# Mutating a minibinder against a STAS domain-containing protein

Our target was a STAS domain-containing protein from Defluviimonas, possibly just one domain of it.

Target sequence: MRDSEIPTKAIGGASELTLPARLDLTAACPLQDALLSHRGAALNVDAGAVEHLGTPCLQVLLAAAAEWRALRQHLDVTPMSEAFRDALRSFGLTPPDLAAHGSGEINVAGTCTSWA

Starting binder: SDSSEEAKDLIQLILNAMIPLLKNGKLTKKMVRKSMEEIKDMIKEFELDDEERKELKEQLKNFLSIIKARGDDSEAEEELIEMLEDIIDE

Modelled complex:
């Protein structure tokens, strides 16, 4: 029987998005389109191959992080290449600025309600 | 033309991405300057005709009104307003 004994392959419904080496102005629209196609689901973004991160693409990623936070969804950019981290540093940003935690409102009140 | 539509779409993308950054206090003057330089370069590169320039100015004016209506007084917002007005007035 071909059952779904391998449920770990679909862990939490998280999607994966791998960024290309050059995230310049011409990549901004395709990047936004790719992010929007994953909207509403947990997303892992692989920036390990990035050799250049331009300002428009950085802004798209920051806006996506804000959107995922508003949706209470997980977003994480990992791994990050050294070039990617250098670009963040040049703007005074850190990796958490591109992250969203899926339980930003898992507070005491919400948890207590669930246990009732 | 296709080039004019591409320029307007890219400019709108850059502008729209600033809204959540302003809201979260993450928009810096450096980011504003780099983004506005990219917009200026696109305007120069795409060689817009008079009608296309008029359409772009309306697009920028619409965005400017949204930013002013928010009422944030950050240095980055002030820089953004100033640079948008400069582009609109050219």
């Amino acid at each position: 029987m071909r059952d779904s004994e391998i449920p770990t392959k679909a862990i939490g419904g998280a999607s994966e998005l791998t960024l290309p080496a050059r995230l310049d102005l011409t990549a901004a629209c395709p990047l936004q389109d790719a992010l929007l196609s994953h909207r509403g689901a947990a997303l892992n973004v692989d920036a390990g191959a990035v050799e250049h991160l331009g300002t428009p693409c950085l802004q798209v990623l920051l806006a996506a992080a804000a959107e995922w936070r508003a949706l209470r969804q997980h977003l994480d950019v990992t791994p990050m290449s050294e070039a990617f981290r250098d670009a963040l540093r040049s703007f005074g940003l850190t990796p958490p600025d591109l992250a969203a935690h899926g339980s930003g409102e898992i507070n005491v009140a919400g948890t207590c309600t669930s246990w009732a | 033309s296709d080039s004019s539509e591409e320029a307007k779409d890219l400019i709108q993308l850059i502008l729209n991405a600033m809204i959540p950054l302003l809201k979260n206090g993450k928009l810096t003057k450096k980011m504003v300057r780099k983004s506005m330089e990219e917009i200026k370069d696109m305007i120069k590169e795409f060689e817009l005709d008079d009608e296309e320039r008029k359409e772009l100015k309306e697009q920028l004016k619409n965005f400017l009104s949204i930013i002013k209506a928010r009422g944030d007084d950050s240095e980055a917002e002030e820089e953004l307003i100033e640079m948008l007005e400069d582009i609109i007035d050219e």

The structures and binding effects here were all predicted rather than measured, so experiments might tell a different story.

## Step 1: p.Lys34Ser/p.Ser35Ala

We began on the binder's second helix, where Lys34 lay against target Thr55 and Phe91, and Ser35 hydrogen-bonded to target Gln59. With serine and alanine in their places, the binder was predicted to bind more weakly. It could not be placed reliably on the target. Losing the long lysine chain, the hydroxyl at 35 or both may have been responsible. The starting design remained the current lead.

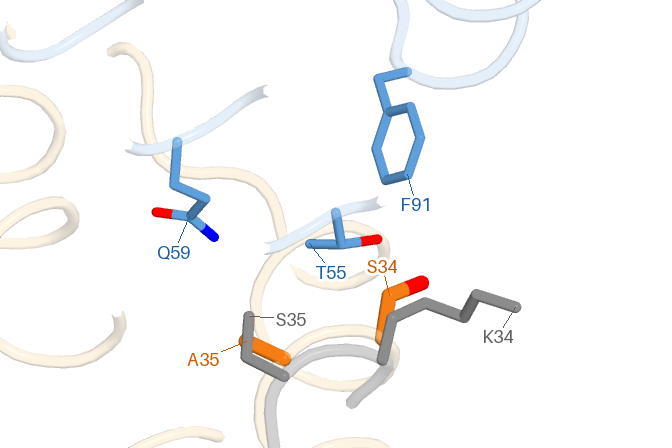
Binder mutations p.Lys34Ser/p.Ser35Ala beside target Thr55, Gln59 and Phe91, with old side chains gray, new ones orange and target residues blue. The close-ups each come from a single predicted structure, whose polar contacts are dashed; some don't hold up in repeat predictions, and the text doesn't count them.

## Step 2: p.Met31Ile

On the same helix, binder Met31 rested on target Gln59 and Phe91. Isoleucine here brought a predicted loss and was dropped. The binding arrangement was uncertain, but a shorter, branched side chain may lack methionine's flexible reach.

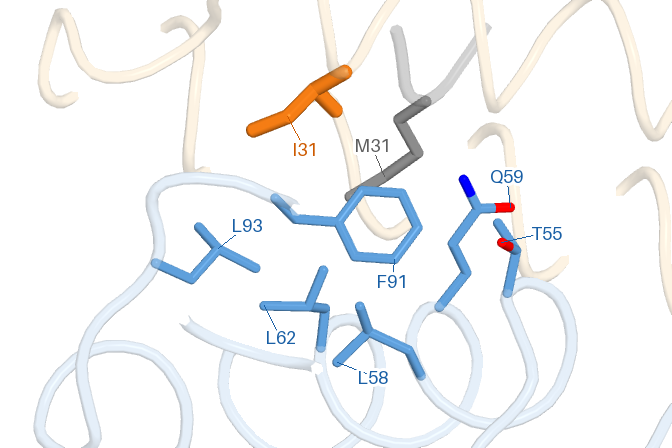
Binder mutation p.Met31Ile among target residues including Gln59, Leu62 and Phe91.

## Step 3: p.Leu10Phe/p.Lys26Tyr

Binder Leu10, on the first helix, touched target Cys29, while Lys26, in a binder loop, formed a salt bridge with target Asp97. Making both aromatic gave a predicted loss, and neither mutation was kept. No dependable complex emerged, so crowding at 10 and the missing charge at 26 both remained possible causes.

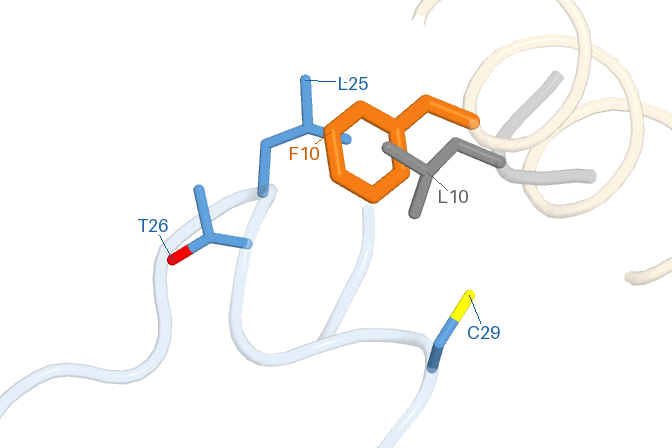
Binder mutation p.Leu10Phe near target Leu25, Thr26 and Cys29.

## Step 4: p.Ala17Thr

Further along the binder's first helix, the small Ala17 met target Gln59. The threonine variant was predicted to bind much more tightly and became the current lead.

Thr17 hydrogen-bonded to target Gln59 and also reached target Val60 and Ala63. Nearby, the backbone of binder Ile14 gained a hydrogen bond to the same glutamine, and binder Leu21 met target Ala63. Threonine probably suited this mixed patch because it offers a hydroxyl to the amide and a methyl to the nonpolar neighbors.

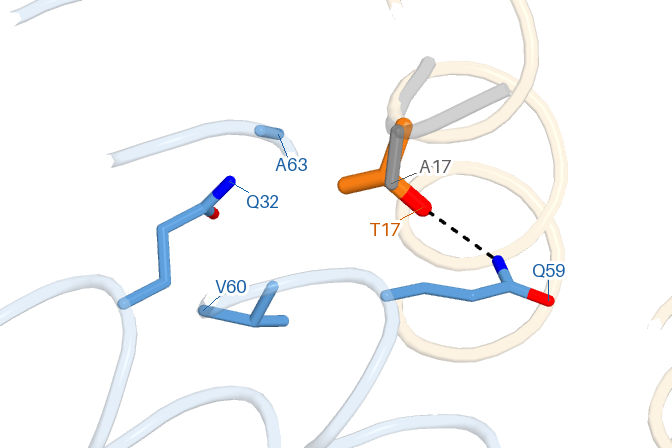
Binder mutation p.Ala17Thr with target Gln32, Gln59, Val60 and Ala63.

## Step 5: p.Leu21Met

One turn on, binder Leu21 now sat against target Gln59, Leu62 and Ala63. Methionine produced a large predicted loss and was discarded. Of those partners it kept only Leu62, and binder Met18 and Met31 both lost contact with target Gln59. Leucine's branched shape apparently mattered beyond its hydrophobicity.

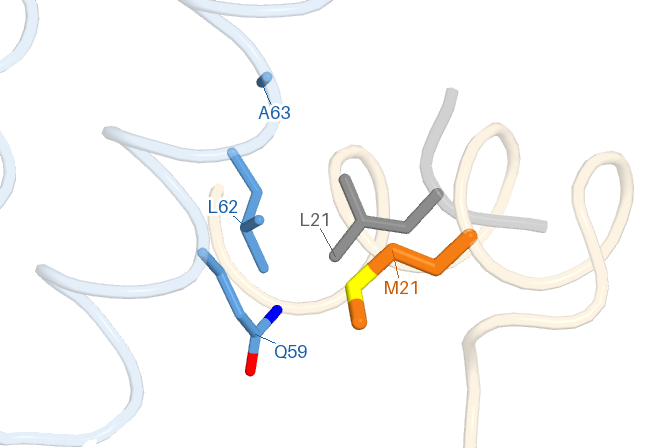
Binder mutation p.Leu21Met against target Gln59, Leu62 and Ala63.

## Step 6: p.Leu13Gln/p.Leu21Ala

Binder Leu13, also on the first helix, covered target Ala28, Cys29, Gln32 and Val60. It became glutamine, while Leu21, over target Gln59, Leu62 and Ala63, became alanine. This variant was predicted to bind much more weakly, so the current lead stood. Its position on the target was unresolved. Both mutations removed nonpolar surface, and either could have done the damage.

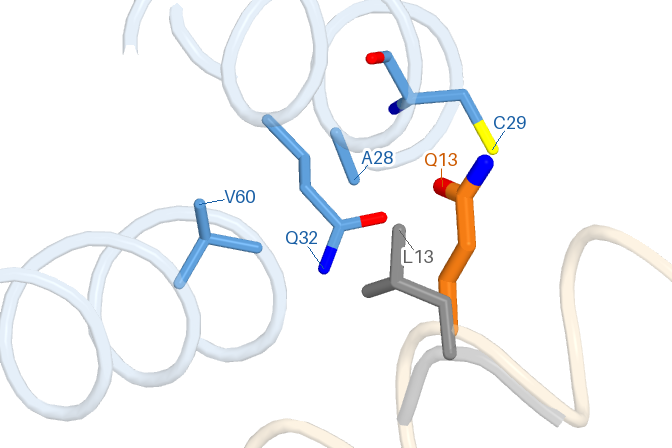
Binder mutation p.Leu13Gln, overlaid on the earlier design's pose, with target Ala28, Cys29, Gln32 and Val60.

## Step 7: p.Leu13His

Next, binder Leu13 changed alone, putting histidine over that same patch around target Cys29. A large predicted loss ruled it out. There was no trustworthy structure to inspect, but a polar, rigid ring plausibly fitted this mostly nonpolar surface poorly.

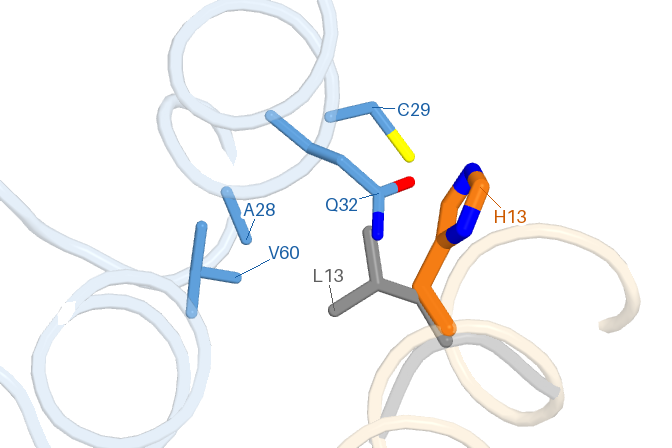
Binder mutation p.Leu13His, overlaid on the earlier design's pose, with target Ala28, Cys29, Gln32 and Val60.

## Step 8: p.Leu21Gln/p.Lys34Arg

Glutamine replaced binder Leu21 beside target Gln59, Leu62 and Ala63, and arginine replaced binder Lys34 beside target Thr55 and Phe91. The pair was predicted to bind far more weakly and was set aside. No clear binding mode appeared. Since arginine preserved the charge and a long chain, suspicion fell more on the glutamine.

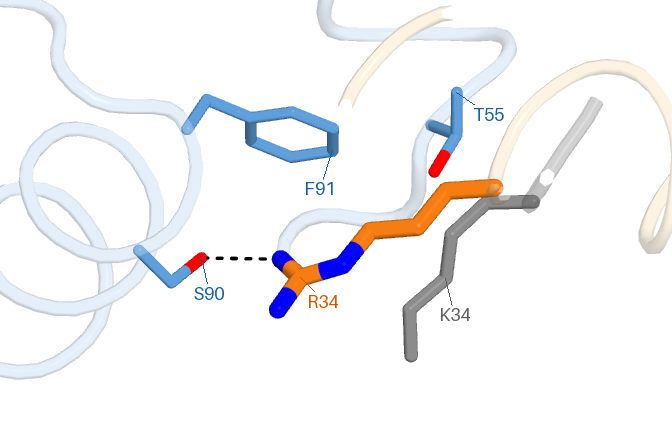
Binder mutation p.Lys34Arg near target Thr55, Ser90 and Phe91.

## Step 9: p.Leu21Gln

The same glutamine then came by itself, replacing the binder leucine over target Gln59, Leu62 and Ala63. Again the predicted loss was large, and the current lead held. The complex was once more uncertain, but the result suggested that position 21 needed a nonpolar side chain. Arginine's own effect at 34 stayed unknown.

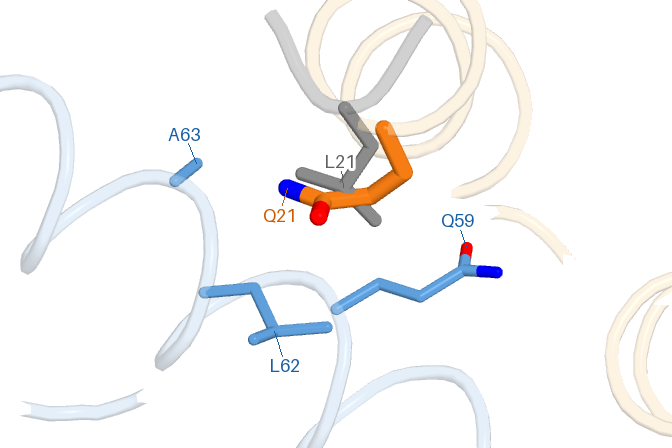
Binder mutation p.Leu21Gln facing target Gln59, Leu62 and Ala63.

## Step 10: p.Met18Leu/p.Met31Ile

Binder Met18, on the first helix, touched target Gln59, and binder Met31 spanned target Gln59, Leu62 and Phe91. Exchanging them for branched residues caused a large predicted loss, and both methionines stayed. Leu18 only grazed target Gln59, while Ile31 skimmed target Gln59 and Leu62 and lost Phe91. That fitted the idea from step 2 that position 31 needed reach, although Leu18 may have contributed.

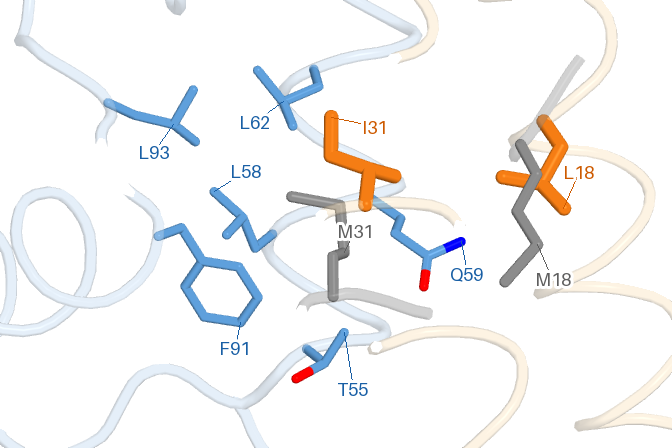
Binder mutations p.Met18Leu/p.Met31Ile among target residues including Gln59, Leu62 and Phe91.

## Step 11: p.Leu10Ile/p.Leu13Val

In the current lead, Leu10 touched target Leu25, and Leu13 still covered target Ala28, Cys29, Gln32 and Val60. With isoleucine and valine there, the predicted gain was large, and both joined Thr17 in the current lead.

Ile10 reached target Cys29 as well as Leu25, and Val13 kept the old target partners except Val60. Binder Met31 traded target Gln59 for Leu93. Binder Pro20 eased off target Ala63, and binder Ile14 lost its backbone hydrogen bond. Compact nonpolar side chains may have seated the helix better, but neither mutation could be credited separately.

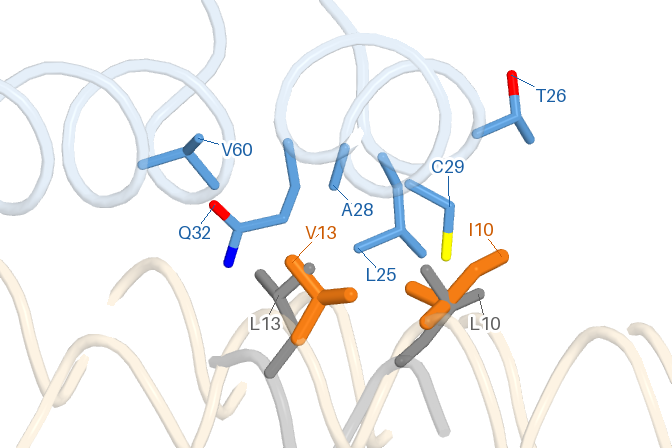
Binder mutations p.Leu10Ile/p.Leu13Val with target residues including Leu25, Ala28, Cys29 and Gln32.

## Step 12: p.Met18Ser

Binder Met18, leaning on target Gln59, became serine. Predicted binding was essentially unchanged, and the current lead kept methionine. Ser18 hydrogen-bonded to that glutamine, binder Met31 returned to it from target Leu93, and binder Glu38 met target Leu25. These exchanges may have balanced out, suggesting that bulk at 18 was dispensable.

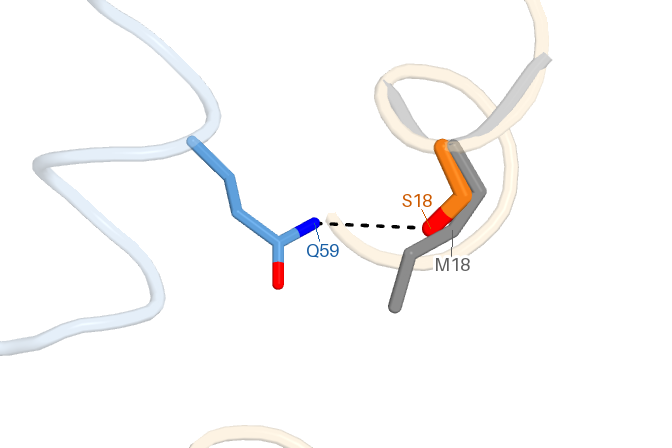
Binder mutation p.Met18Ser beside target Gln59.

## Step 13: p.Leu21Phe/p.Lys30Gln

Binder Leu21 was now contacting target Gln59 and Leu62. On the binder's second helix, Lys30 hydrogen-bonded to the backbone of target Ser90 and lay along target Phe91. With phenylalanine and glutamine substituted, the design was predicted to bind much more weakly and went no further. Without a credible complex, an oversized ring at 21 could not be distinguished from the loss of lysine at 30 as the cause.

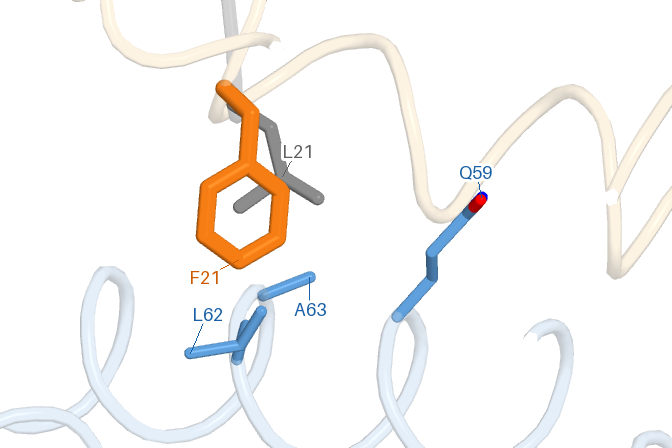
Binder mutation p.Leu21Phe, overlaid on the earlier design's pose, with target Gln59, Leu62 and Ala63.

## Step 14: p.Thr17Tyr/p.Met18Thr

Binder Thr17 hydrogen-bonded to target Gln59 and nestled against target Val60 and Ala63, while binder Met18 touched the same glutamine. Tyrosine and threonine in their places led to a large predicted loss, leaving the current lead intact. Tyr17 kept the nonpolar contacts but hydrogen-bonded to target Gln32 instead, and Thr18 hardly reached target Gln59. The long tyrosine probably carried its hydroxyl too far from the original partner.

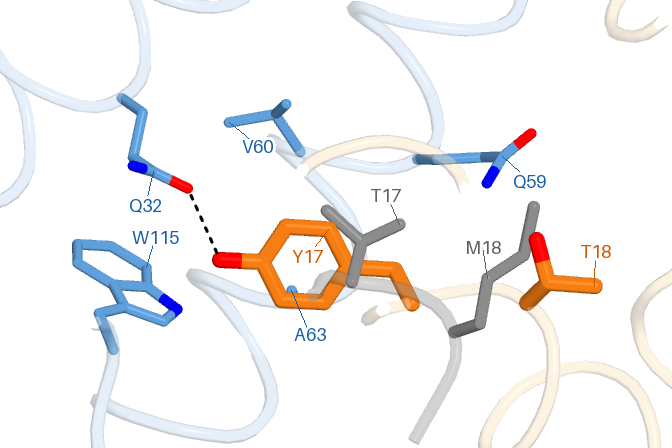
Binder mutations p.Thr17Tyr/p.Met18Thr with target Gln32, Gln59, Val60, Ala63 and Trp115.

## Step 15: p.Asp9Asn/p.Leu60Ile

Binder Asp9, on the first helix, only brushed target Cys29, and binder Leu60, on the third, made no consistent target contact. The variant was predicted to bind about as tightly as the current lead and was not adopted. Asn9 and Ile60 stayed equally peripheral, which likely explained the indifference, although binder Met31 shifted from target Leu93 to Gln59.

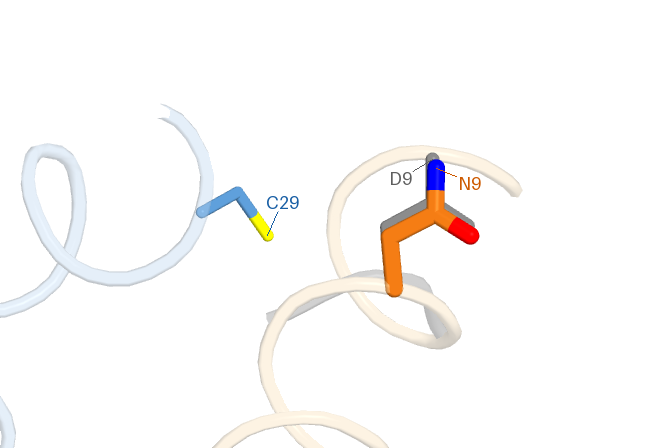
Binder mutation p.Asp9Asn near target Cys29.

## Step 16: p.Ile10Val/p.Lys30Arg

Binder Ile10 sat against target Leu25 and Cys29, and binder Lys30 engaged target Phe91 and the Ser90 backbone. These conservative mutations gave a predicted loss and were not retained. Val10 and Arg30 kept the same partners, so the contacts did not explain the result.

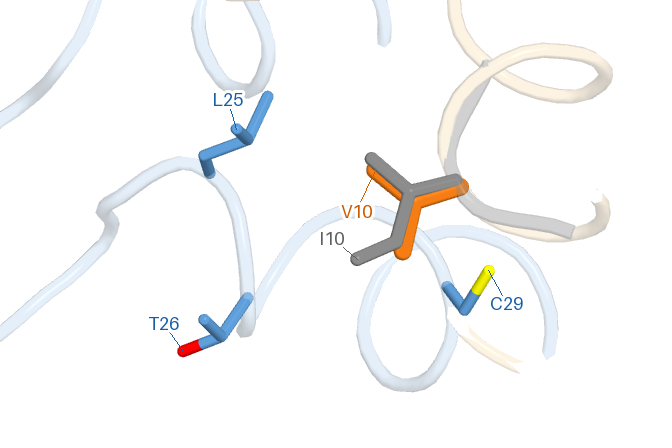
Binder mutation p.Ile10Val beside target Leu25, Thr26 and Cys29.

## Step 17: p.Met18Gly/p.Pro20Ile

In the binder's first helix, Met18 contacted target Gln59, while Pro20 scarcely met target Ala63. With glycine and isoleucine there, the design was predicted to bind more tightly and took over as the current lead.

Ile20 settled against target Ala63. Gly18 made little contact with target Gln59, but the backbone of binder Ile14 regained its hydrogen bond to that residue. Replacing proline may have regularized the helix while adding nonpolar contact, and glycine may have made room for the glutamine. Neither was tested alone.

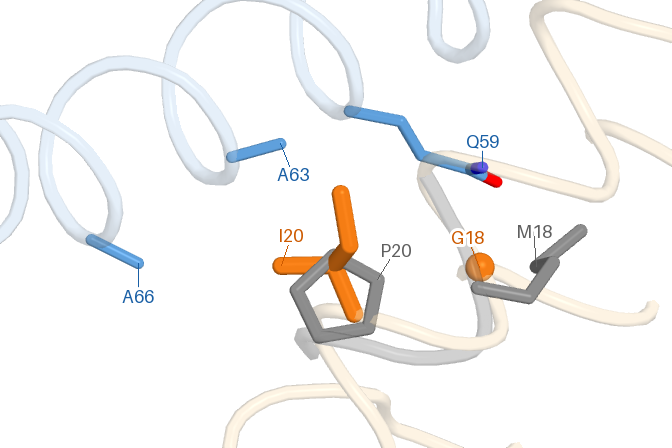
Binder mutations p.Met18Gly/p.Pro20Ile with target Gln59, Ala63 and Ala66.

## Step 18: p.Lys26Ala/p.Leu27Glu

In the binder's loop, Lys26 paired with target Asp97, and Leu27 lightly touched target Gln59. Alanine and glutamate brought a large predicted loss and were rejected. Neither held a lasting target contact. Binder Thr17 lost its close fit against target Gln59, though binder Ile20 gained target Trp115 and binder Met31 gained target Leu58 and Gln59. Breaking the salt bridge was a plausible cause, as was putting a negative charge in leucine's place.

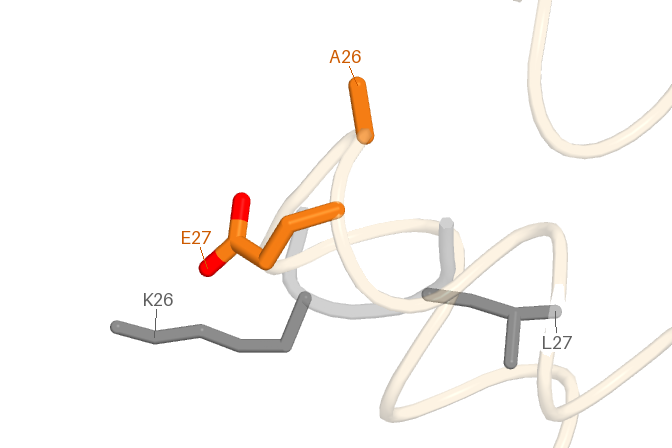
Binder mutations p.Lys26Ala/p.Leu27Glu, with the old binder overlaid on the new pose and no target residue near enough to draw.

## The resulting design

The best design came from step 17 and carried p.Leu10Ile/p.Leu13Val/p.Ala17Thr/p.Met18Gly/p.Pro20Ile. It was predicted to bind much more tightly than the starting binder, through a confidently modelled interface.

Final binder: SDSSEEAKDIIQVILNTGIILLKNGKLTKKMVRKSMEEIKDMIKEFELDDEERKELKEQLKNFLSIIKARGDDSEAEEELIEMLEDIIDE

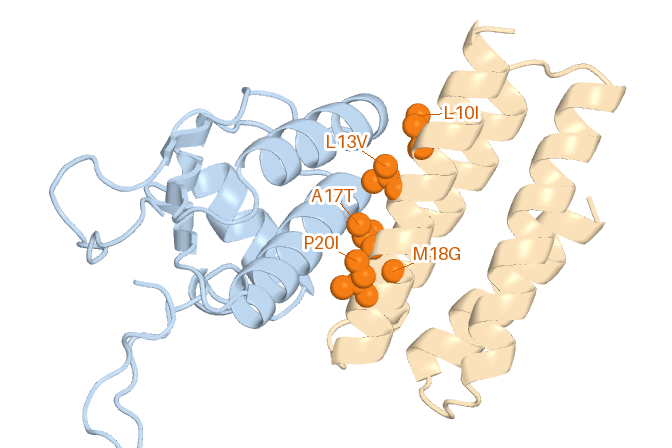
The whole final complex, with the target pale blue, the binder pale orange and side chains that differ from the start as orange spheres.

So what did this target want? Along the binder's first helix, the predictions favored branched nonpolar side chains: Ile10 on target Leu25, Val13 on target Ala28, Cys29 and Gln32, Ile20 on target Ala63, and Leu21 across target Gln59, Leu62 and Ala63. At the center, target Gln59 formed hydrogen bonds with binder Thr17, Ser35 and the Ile14 backbone. Threonine at 17 gave the only predicted gain traceable to a single mutation, and position 18 could be small.

Elsewhere on the binder, the predictions favored keeping the long, flexible Lys30, Met31 and Lys34 around target Phe91, and the positive Lys26 opposite target Asp97. Binder Ile14 and Glu38 touched target Pro56, and binder Met42 touched target Leu25, but these were never varied.

The clearest things to avoid were histidine at binder position 13, methionine or glutamine at 21, and isoleucine at 31. With less certainty, because the mutations came in pairs, the predictions also disfavored aromatic rings at 10, 17 and 21, and giving up Lys26 or the hydroxyl of Ser35.